Client: This site poses a mixed chemical problem. Exposed strand edges want backbone partners, a greasy, aromatic surface wants shape-matched side chains, and nearby lysines and arginines want negative charge. The target is a bacterial HIT domain-containing protein, and the binder is a 77-residue minibinder.

Target sequence: MQQLYTPSKMSYVKGRRPKVDCILCAVCSKDRRVSQLEVYRTDHWVVTANLHPYNAGHIMVFPVRHVVDVRQLRKREHSELSLLQNLCLDVLDAAYKPVAYNIGFNIGRQAGASIEHLHLHVVPRYPNEAGFMDILSDTRTIVESPKRTVKRLRTYFKKLGGKTRRKT
Starting binder sequence: MIIVNVILEKDSDGRLIIELFFYDVDRDKYYYRRAQVLEDEDEEETEELIRMLIDTFLFHEHIDTDEIEVDVYDLSQ

In silico complex, binder last:
């Protein structure tokens, strides 16, 4: 049997932006109108997968309280973030084994912030390869479906997050 | 209007590669993206991944259009 080059049409429907005042506040309140991408939560912070990831394992970490600048964080929020950032890296190391990370805030729309609610980006990096005849690509990305990303991250956060939980 | 041609293929290690060729008809501009799939996924999950890659492209390029046509060329079989 010969294989034939035959394209197929794929139905594409552009995702709708949820009709909420702040998407990240809605995530924190578990509002069903927003995508269910939460993978971990502490007293003051929520961790989600990113709906538009730069690379596999791209996560966002944001406070439950609606703030727009790091200077508005309270002392408990800062100290909890320090521990949570380390946990996120341990989880991503175990889940994806990346070679590097970009970690940072974008504050203000001119810095690239599309959402004003403060959120820390943690972006895993993988080896970039300039392939033989790779003249059409500026970068190679590693991708994973959102469903698999959430499942994987929840598994690893459950495994590693118990080691850092505080008793109340 | 964005026209998207998607090529599904396997690399030498058997990993799924998704190549996306975008043409913005209104601006007469071409874009290219290439992604290596982390783990093999079934047909439904592969379609979800293609949709995510298109959504991500539109988001990062700040393209706001509802007129998108997608053709898929599956060379991975």
């Amino acid at each position: 049997m010969q294989q034939l080059y035959t394209p197929s049409k794929m139905s594409y429907v552009k995702g709708r932006r949820p009709k909420v005042d702040c998407i990240l506040c809605a995530v924190c309140s578990k509002d069903r109108r927003v995508s269910q991408l939460e993978v971990y939560r502490t007293d003051h912070w929520v961790v989600t997968a990113n709906l538009h990831p730069y690379n596999a394992g791209h996560i966002m970490v944001f406070p439950v309280r609606h703030v727009v600048d790091v200077r508005q964080l309270r002392k408990r929020e800062h100290s909890e973030l320090s521990l949570l950032q380390n946990l996120c890296l341990d989880v991503l190391d175990a889940a994806y084994k990346p070679v590097a990370y970009n970690i940072g805030f974008n504050i203000g729309r001119q810095a690239g912030a599309s959402i004003e609610h403060l959120h820390l980006h943690v972006v895993p990096r993988y080896p970039n390869e300039a392939g033989f005849m790779d003249i059409l690509s500026d970068t190679r990305t590693i991708v994973e479906s959102p469903k698999r990303t959430v499942k994987r991250l929840r598994t690893y956060f459950k495994k590693l997050g118990g080691k850092t939980r505080r008793k109340t | 209007m964005i026209i998207v041609n998607v090529i599904l293929e396997k690399d030498s290690d058997g990993r799924l590669i998704i190549e996306l060729f975008f043409y913005d008809v209104d601006r007469d501009k071409y874009y290219y993206r290439r992604a290596q799939v982390l783990e093999d996924e079934d047909e439904e999950e592969t379609e979800e991944l293609i949709r995510m890659l298109i959504d991500t492209f539109l988001f990062h390029e700040h393209i706001d259009t509802d007129e998108i046509e997608v053709d898929v060329y599956d060379l991975s079989q």

How does the starting binder meet the site?

Consultant: In three ways. Its strand 3 (Arg34 to Gln36) pairs with target Thr141 and Val143, and its strand 4 (Val70, Val72) pairs with target Ser8 and Met10. Between them, helix 1 lays Leu49, Ile50, Met52 and Phe59 over target Val143, Met10, Pro53 and His52. Binder acids Glu39, Glu41 and Glu45 face target Arg148. All of this, contacts and binding effects alike, is the output of structure prediction; no laboratory test stands behind it.

Client: The first candidate carries Gln36→Thr in strand 3 and Asp64→Phe in a loop. Do these edits weaken or strengthen binding to the target?

Consultant: Neither; predicted binding holds steady, and the parent sequence stays. Thr36 keeps the backbone pairing with target Thr141 and Val143 and still rests on Ile142. Phe64 gives up Asp64's salt bridge with target Lys14, but its backbone now hydrogen-bonds to that lysine, which may offset the loss.

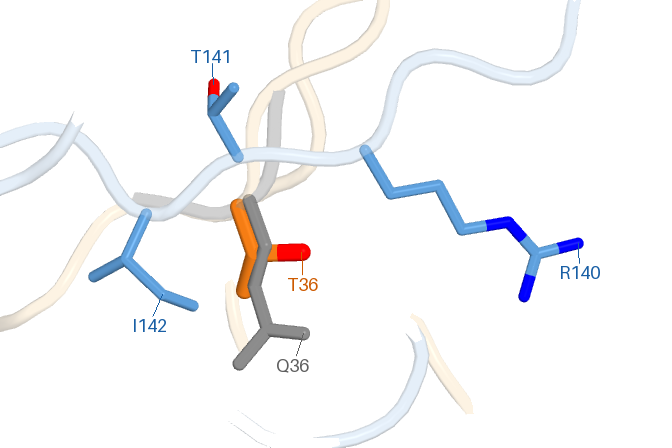
Close-up of Gln36→Thr, with the old side chain gray, the new one orange, and target residues Arg140, Thr141 and Ile142 blue. These views use one predicted model apiece and draw its polar contacts as dashes; the description keeps to bonds found in a majority of the models.

Client: Next, Phe21→Met in strand 2, with Glu45→Phe and Thr56→Phe on helix 1. Would this variant bind the target weaker than the parent sequence, or stronger?

Consultant: Weaker, by prediction, so the parent sequence stays. Glu45 had a salt bridge with target Arg148; Phe45 lies against Lys147 instead. Phe56 still touches His52, as Thr56 did, but neighbouring Phe59 loses its own contact there. Residue 21 touches nothing on the target. Swapping an acid for a greasy ring beside basic residues is a plausible cause, though three edits came together.

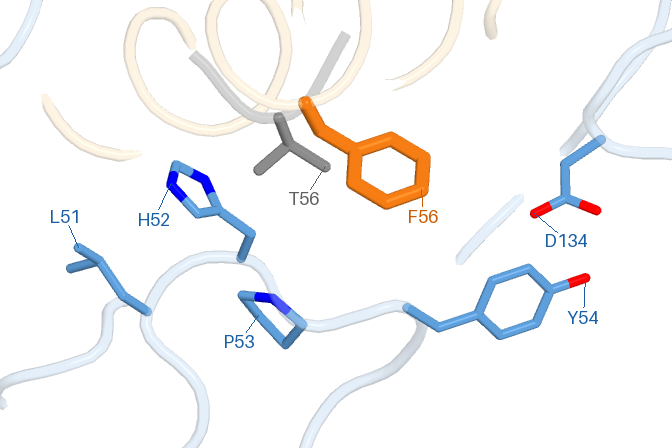
Close-up of Thr56→Phe near target residues Leu51, His52, Pro53 and Tyr54.

Client: We are deciding which designs to keep. Should the candidate with Val70→Leu and Val72→Ile, both in strand 4, bind the target worse than the parent sequence?

Consultant: No, about the same by prediction, and the edits are not carried forward. Leu70 still packs against target Met10 but loses the backbone pairing there. Ile72 keeps both its pairing with Ser8 and its contact with Met10. All four side chains are aliphatic, which suits Met10, so the greasy contact probably survives the swap.

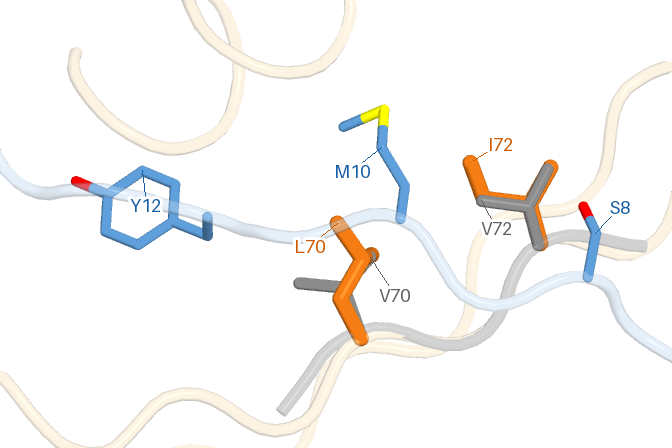
Close-up of Val70→Leu and Val72→Ile beside target residues Ser8, Met10 and Tyr12.

Client: If Thr56→Ser on helix 1 and Val72→Leu in strand 4 go into the binder, is the complex more or less stable?

Consultant: About equally stable, as modelled; the parent sequence stays. Ser56 remains against target His52. Leu72 keeps the backbone pairing with Ser8 but no longer packs on Met10. The pairing relies on backbone atoms rather than the side chain, which may be why the change is tolerated.

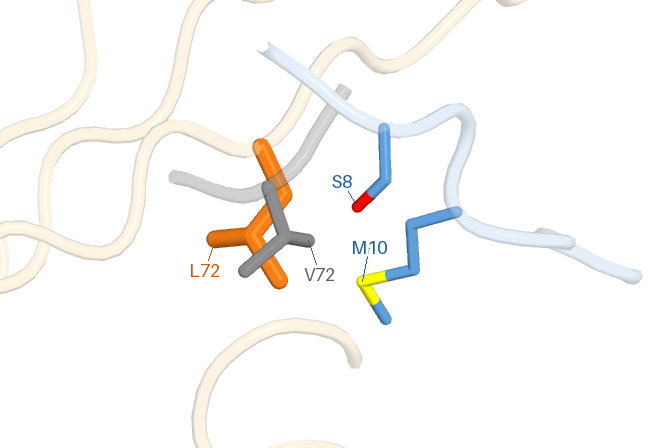
Close-up of Val72→Leu beside target residues Ser8 and Met10.

Client: Do Phe59→Glu on helix 1 and Asp71→Gln in strand 4 confer improved recognition of the target?

Consultant: No; predicted recognition is unaffected, and the parent sequence stays. Glu59 still reaches target His52 but leaves Ser114. Gln71 loses the salt bridge with Lys9 and only grazes Pro7 and Ser8. Binder Tyr73 also loses Tyr5, while Glu48 gains Pro146. The contacts don't explain why these losses cost so little.

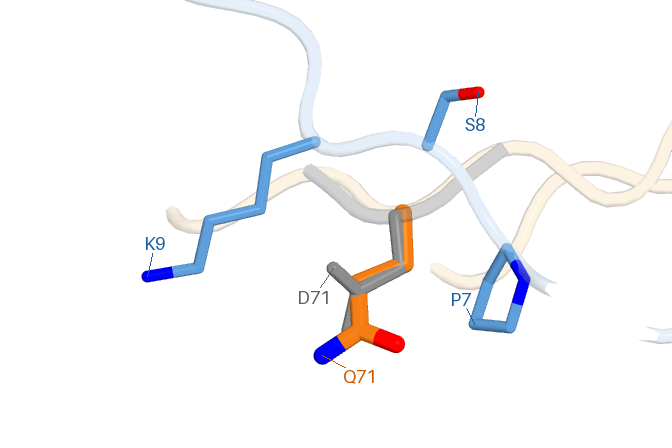
Close-up of Asp71→Gln beside target residues Pro7, Ser8 and Lys9.

Client: How do Asp71→Glu and Val72→Ile, neighbours in strand 4, change affinity for the target?

Consultant: They probably leave it unchanged, on the model's estimate, so neither is adopted. Glu71 keeps the salt bridge with target Lys9 and leans on Pro7. Ile72 repeats Val72's contacts with Ser8 and Met10. Charge and greasiness are both conserved, which fits a level result.

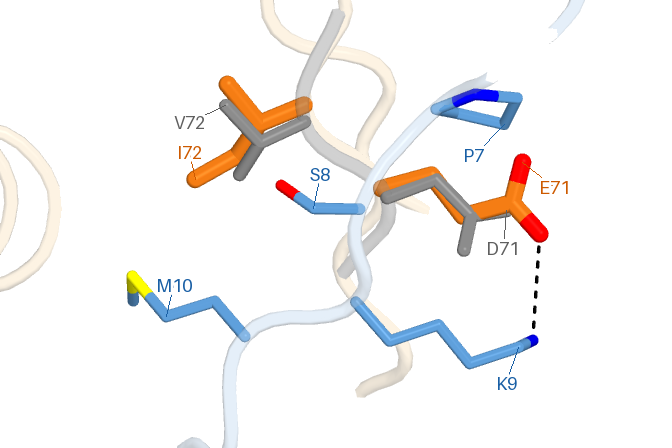
Close-up of Asp71→Glu and Val72→Ile beside target residues Pro7, Ser8, Lys9 and Met10.

Client: Now Glu45→Gln and Ile50→Met, both on helix 1. Do they weaken or strengthen binding?

Consultant: Neither; the predicted binding is level and the parent sequence stands. Gln45 is neutral, so the salt bridge with target Arg148 goes and only a glancing contact is left. Met50 stays packed on Met10, as Ile50 was. Glu39 and Glu41 still supply negative charge near Arg148, which may cushion the loss.

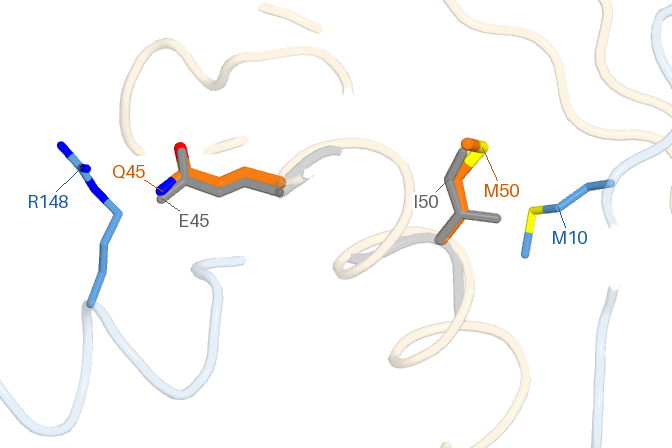
Close-up of Glu45→Gln and Ile50→Met beside target residues Met10 and Arg148.

Client: The next candidate has Phe21→Tyr in strand 2 and Leu49→Ile on helix 1. Is it likely to bind weaker than the parent sequence, or stronger?

Consultant: Stronger, by prediction, and both edits carry forward. Residue 21 makes no steady target contact before or after. Ile49 keeps Leu49's contacts with target Val143 and Glu144 and adds Ser145. Met52 also gains Val143, while Leu53 loses it. A better fit of Ile49 is a reasonable inference, but Tyr21 was not tested separately.

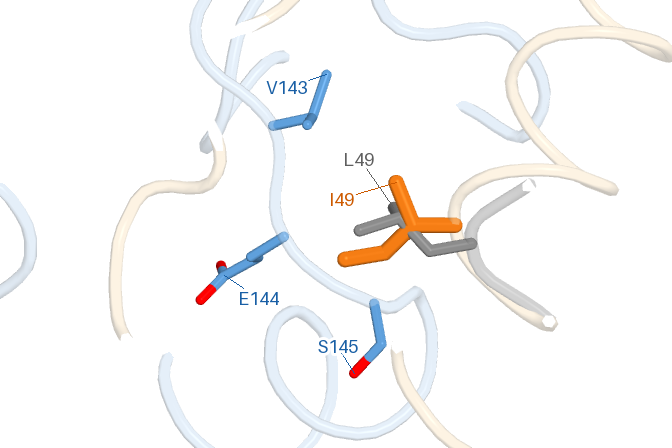
Close-up of Leu49→Ile beside target residues Val143, Glu144 and Ser145.

Client: On that new parent sequence, take Asp55→Tyr on helix 1 with Val72→Leu in strand 4. Should it bind the target worse?

Consultant: Yes, worse by prediction, so the parent sequence stays. Asp55 both hydrogen-bonds to and packs on target Tyr12. Tyr55 keeps the packing but moves its hydrogen bond to the backbone of Val13. Leu72 again loses Met10, yet it sat in an earlier level candidate, so suspicion falls on the bulkier, uncharged Tyr55.

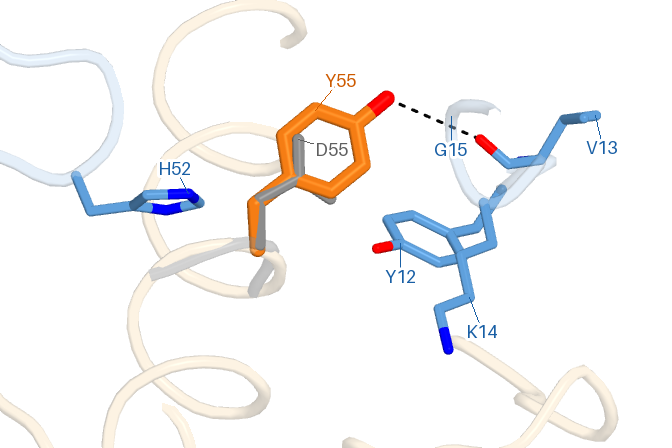
Close-up of Asp55→Tyr near target residues Tyr12, Val13, Lys14 and His52.

Client: Ile49→Gln and Asp55→Val on helix 1, with Ile63→Tyr in the loop after it. Is the complex more or less stable?

Consultant: Far less stable, as predicted, and the parent sequence stays. The model no longer places this binder on the target with any confidence, so its new contacts can't be read. What is at stake is Ile49's packing on target Val143, Glu144 and Ser145, and Asp55's hydrogen bond to Tyr12. Polar Gln49 suits a greasy contact poorly, but the three edits can't be separated.

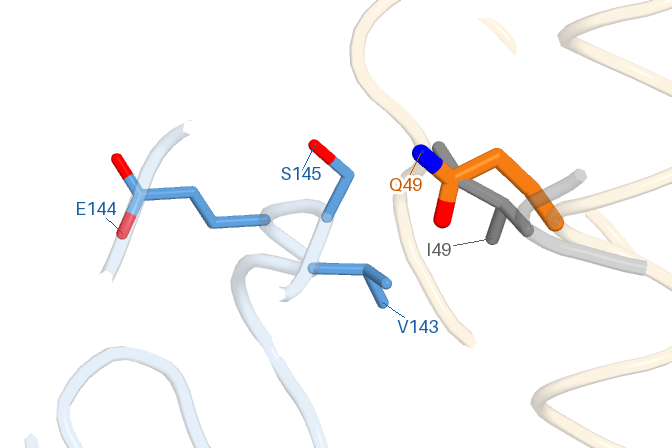
Close-up of Ile49→Gln beside target residues Val143, Glu144 and Ser145.

Client: Do Leu38→Val and Leu75→Trp, both in loops, confer improved recognition?

Consultant: No, predicted recognition worsens, and neither is kept. Val38 holds the backbone pairing with target Val143 and touches Glu144, but loses Tyr96 and Ile142. Trp75 loses Leu75's contact with Tyr5, and Tyr73 lets go of Tyr5 too. Val38's shorter side chain probably explains its lost reach; how much each edit costs is unresolved.

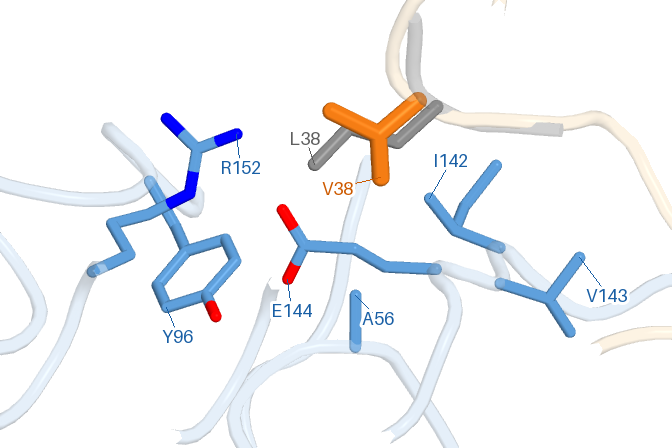
Close-up of Leu38→Val near target residues Tyr96, Ile142, Val143 and Glu144.

Client: How do Glu41→Ala in a loop and His60→Tyr on helix 1 change affinity for the target?

Consultant: They probably raise it, the model suggests, and both carry forward. Glu41 had a salt bridge with target Arg148 and hydrogen bonds to Ser145, but also sat near like-charged Glu144; Ala41 touches nothing. Tyr60 keeps the hydrogen bond to the backbone of His52 and the packing on Tyr54, and adds packing on His52. That extra aromatic contact may be the gain, though the edits came as a pair.

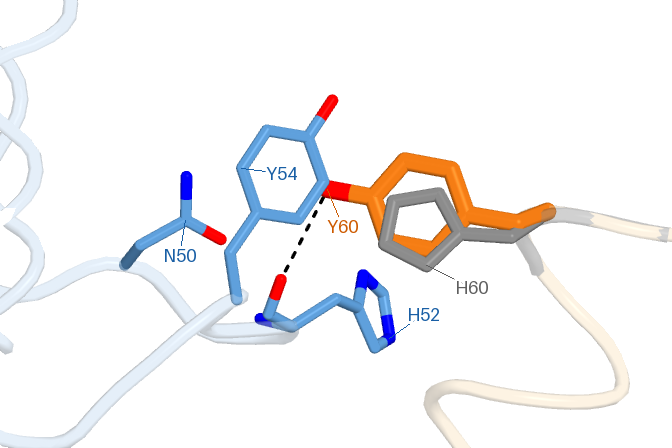
Close-up of His60→Tyr beside target residues Asn50, His52 and Tyr54.

Client: Tyr30→Arg in strand 3, then Leu58→Met and Phe59→Tyr on helix 1. Do they weaken or strengthen binding?

Consultant: They strengthen it, by prediction, and all three carry forward. Tyr59 stays on target His52 and turns Phe59's packing on Ser114 into a hydrogen bond. Met58 only brushes Tyr12, where Leu58 packed. Arg30 touches nothing, but binder Asp11 gains a salt bridge with Arg140. Tyr59's added polar group is one plausible contributor; no single edit is isolated.

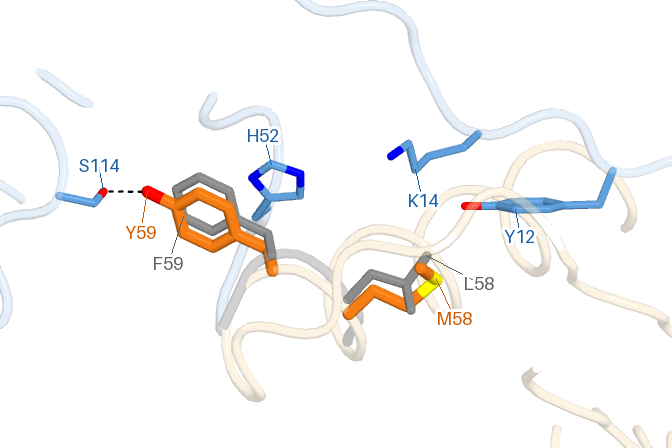
Close-up of Leu58→Met and Phe59→Tyr near target residues Tyr12, Lys14, His52 and Ser114.

Client: Asp55→His and Tyr60→Val, both on helix 1. Would this variant bind weaker than the parent sequence, or stronger?

Consultant: Weaker, by prediction, so the parent sequence stays. His55 keeps both the hydrogen bond and the packing on target Tyr12. Val60 loses everything Tyr60 had with His52 and Tyr54, and Asp11 loses Arg140. Val60 has neither an aromatic ring nor a polar group, so it is the likelier culprit, though not a proven one.

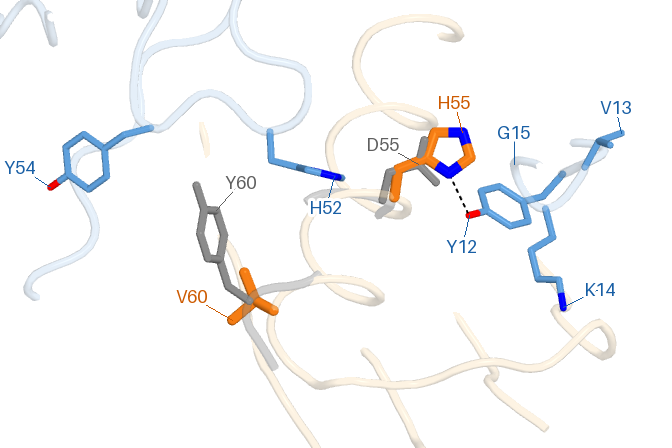
Close-up of Asp55→His and Tyr60→Val near target residues Tyr12, His52 and Tyr54.

Client: Asp11→Asn in strand 1 and Asp71→Trp in strand 4. Should this candidate bind worse than the parent sequence?

Consultant: No, about the same by prediction, and the parent sequence stays. Neutral Asn11 loses the salt bridge with target Arg140, and Trp71 loses the one with Lys9. Trp71 does pack across Pro7, Ser8 and Lys9, and that broad contact may compensate.

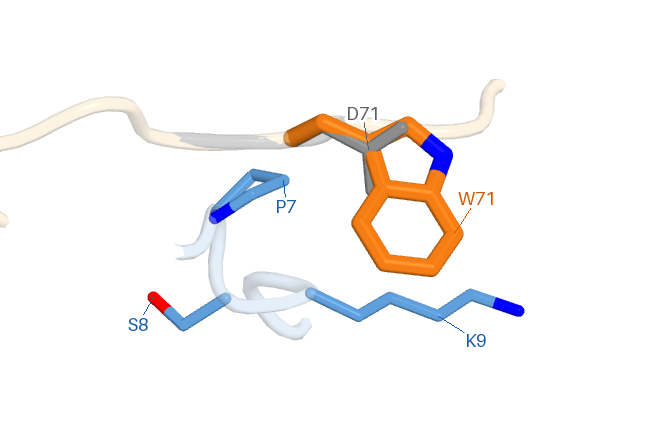
Close-up of Asp71→Trp beside target residues Pro7, Ser8 and Lys9.

Client: Which design leads overall?

Consultant: The one that joined Tyr30→Arg, Leu58→Met and Phe59→Tyr to the earlier Phe21→Tyr, Leu49→Ile, Glu41→Ala and His60→Tyr. It is predicted to bind far better than the starting binder.

Final binder sequence: MIIVNVILEKDSDGRLIIELYFYDVDRDKRYYRRAQVLEDADEEETEEIIRMLIDTFMYYEHIDTDEIEVDVYDLSQ

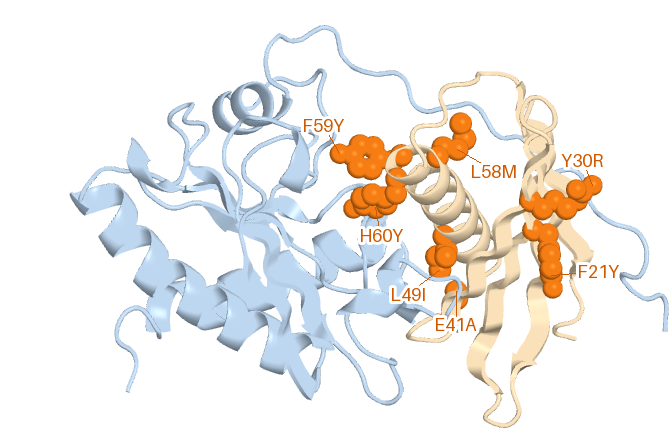
The whole final complex, with the target pale blue, the binder pale orange, and the side chains that differ from the start shown as orange spheres.

Client: So what does this target want from a binder?

Consultant: The predictions favor strands that pair with target Thr141 and Val143 on one side and Ser8 and Met10 on the other. Side chains there have some freedom: Thr36 and Ile72 both sit in level candidates.

Helix 1 carries the more sensitive positions. At 49, favor an aliphatic residue, Ile over Leu, and avoid polar Gln. At 60, favor Tyr, which covers His52 and Tyr54; Val60 appears in a weaker candidate. At 59, Tyr looks best, though Glu59 was tolerated. At 55, keep Asp for Tyr12: Tyr, Val and His all appear in weaker candidates, never alone. In the loop at 38, keep Leu for its reach to Tyr96 and Ile142.

Charge needs selectivity. Acids suit the Arg148 region, but not every one is essential: Gln45 was level, and Ala41 came with a gain. Avoid a greasy ring at 45, with the caution that Phe45 had company. Position 71 is forgiving, since Glu, Gln and Trp all came out level.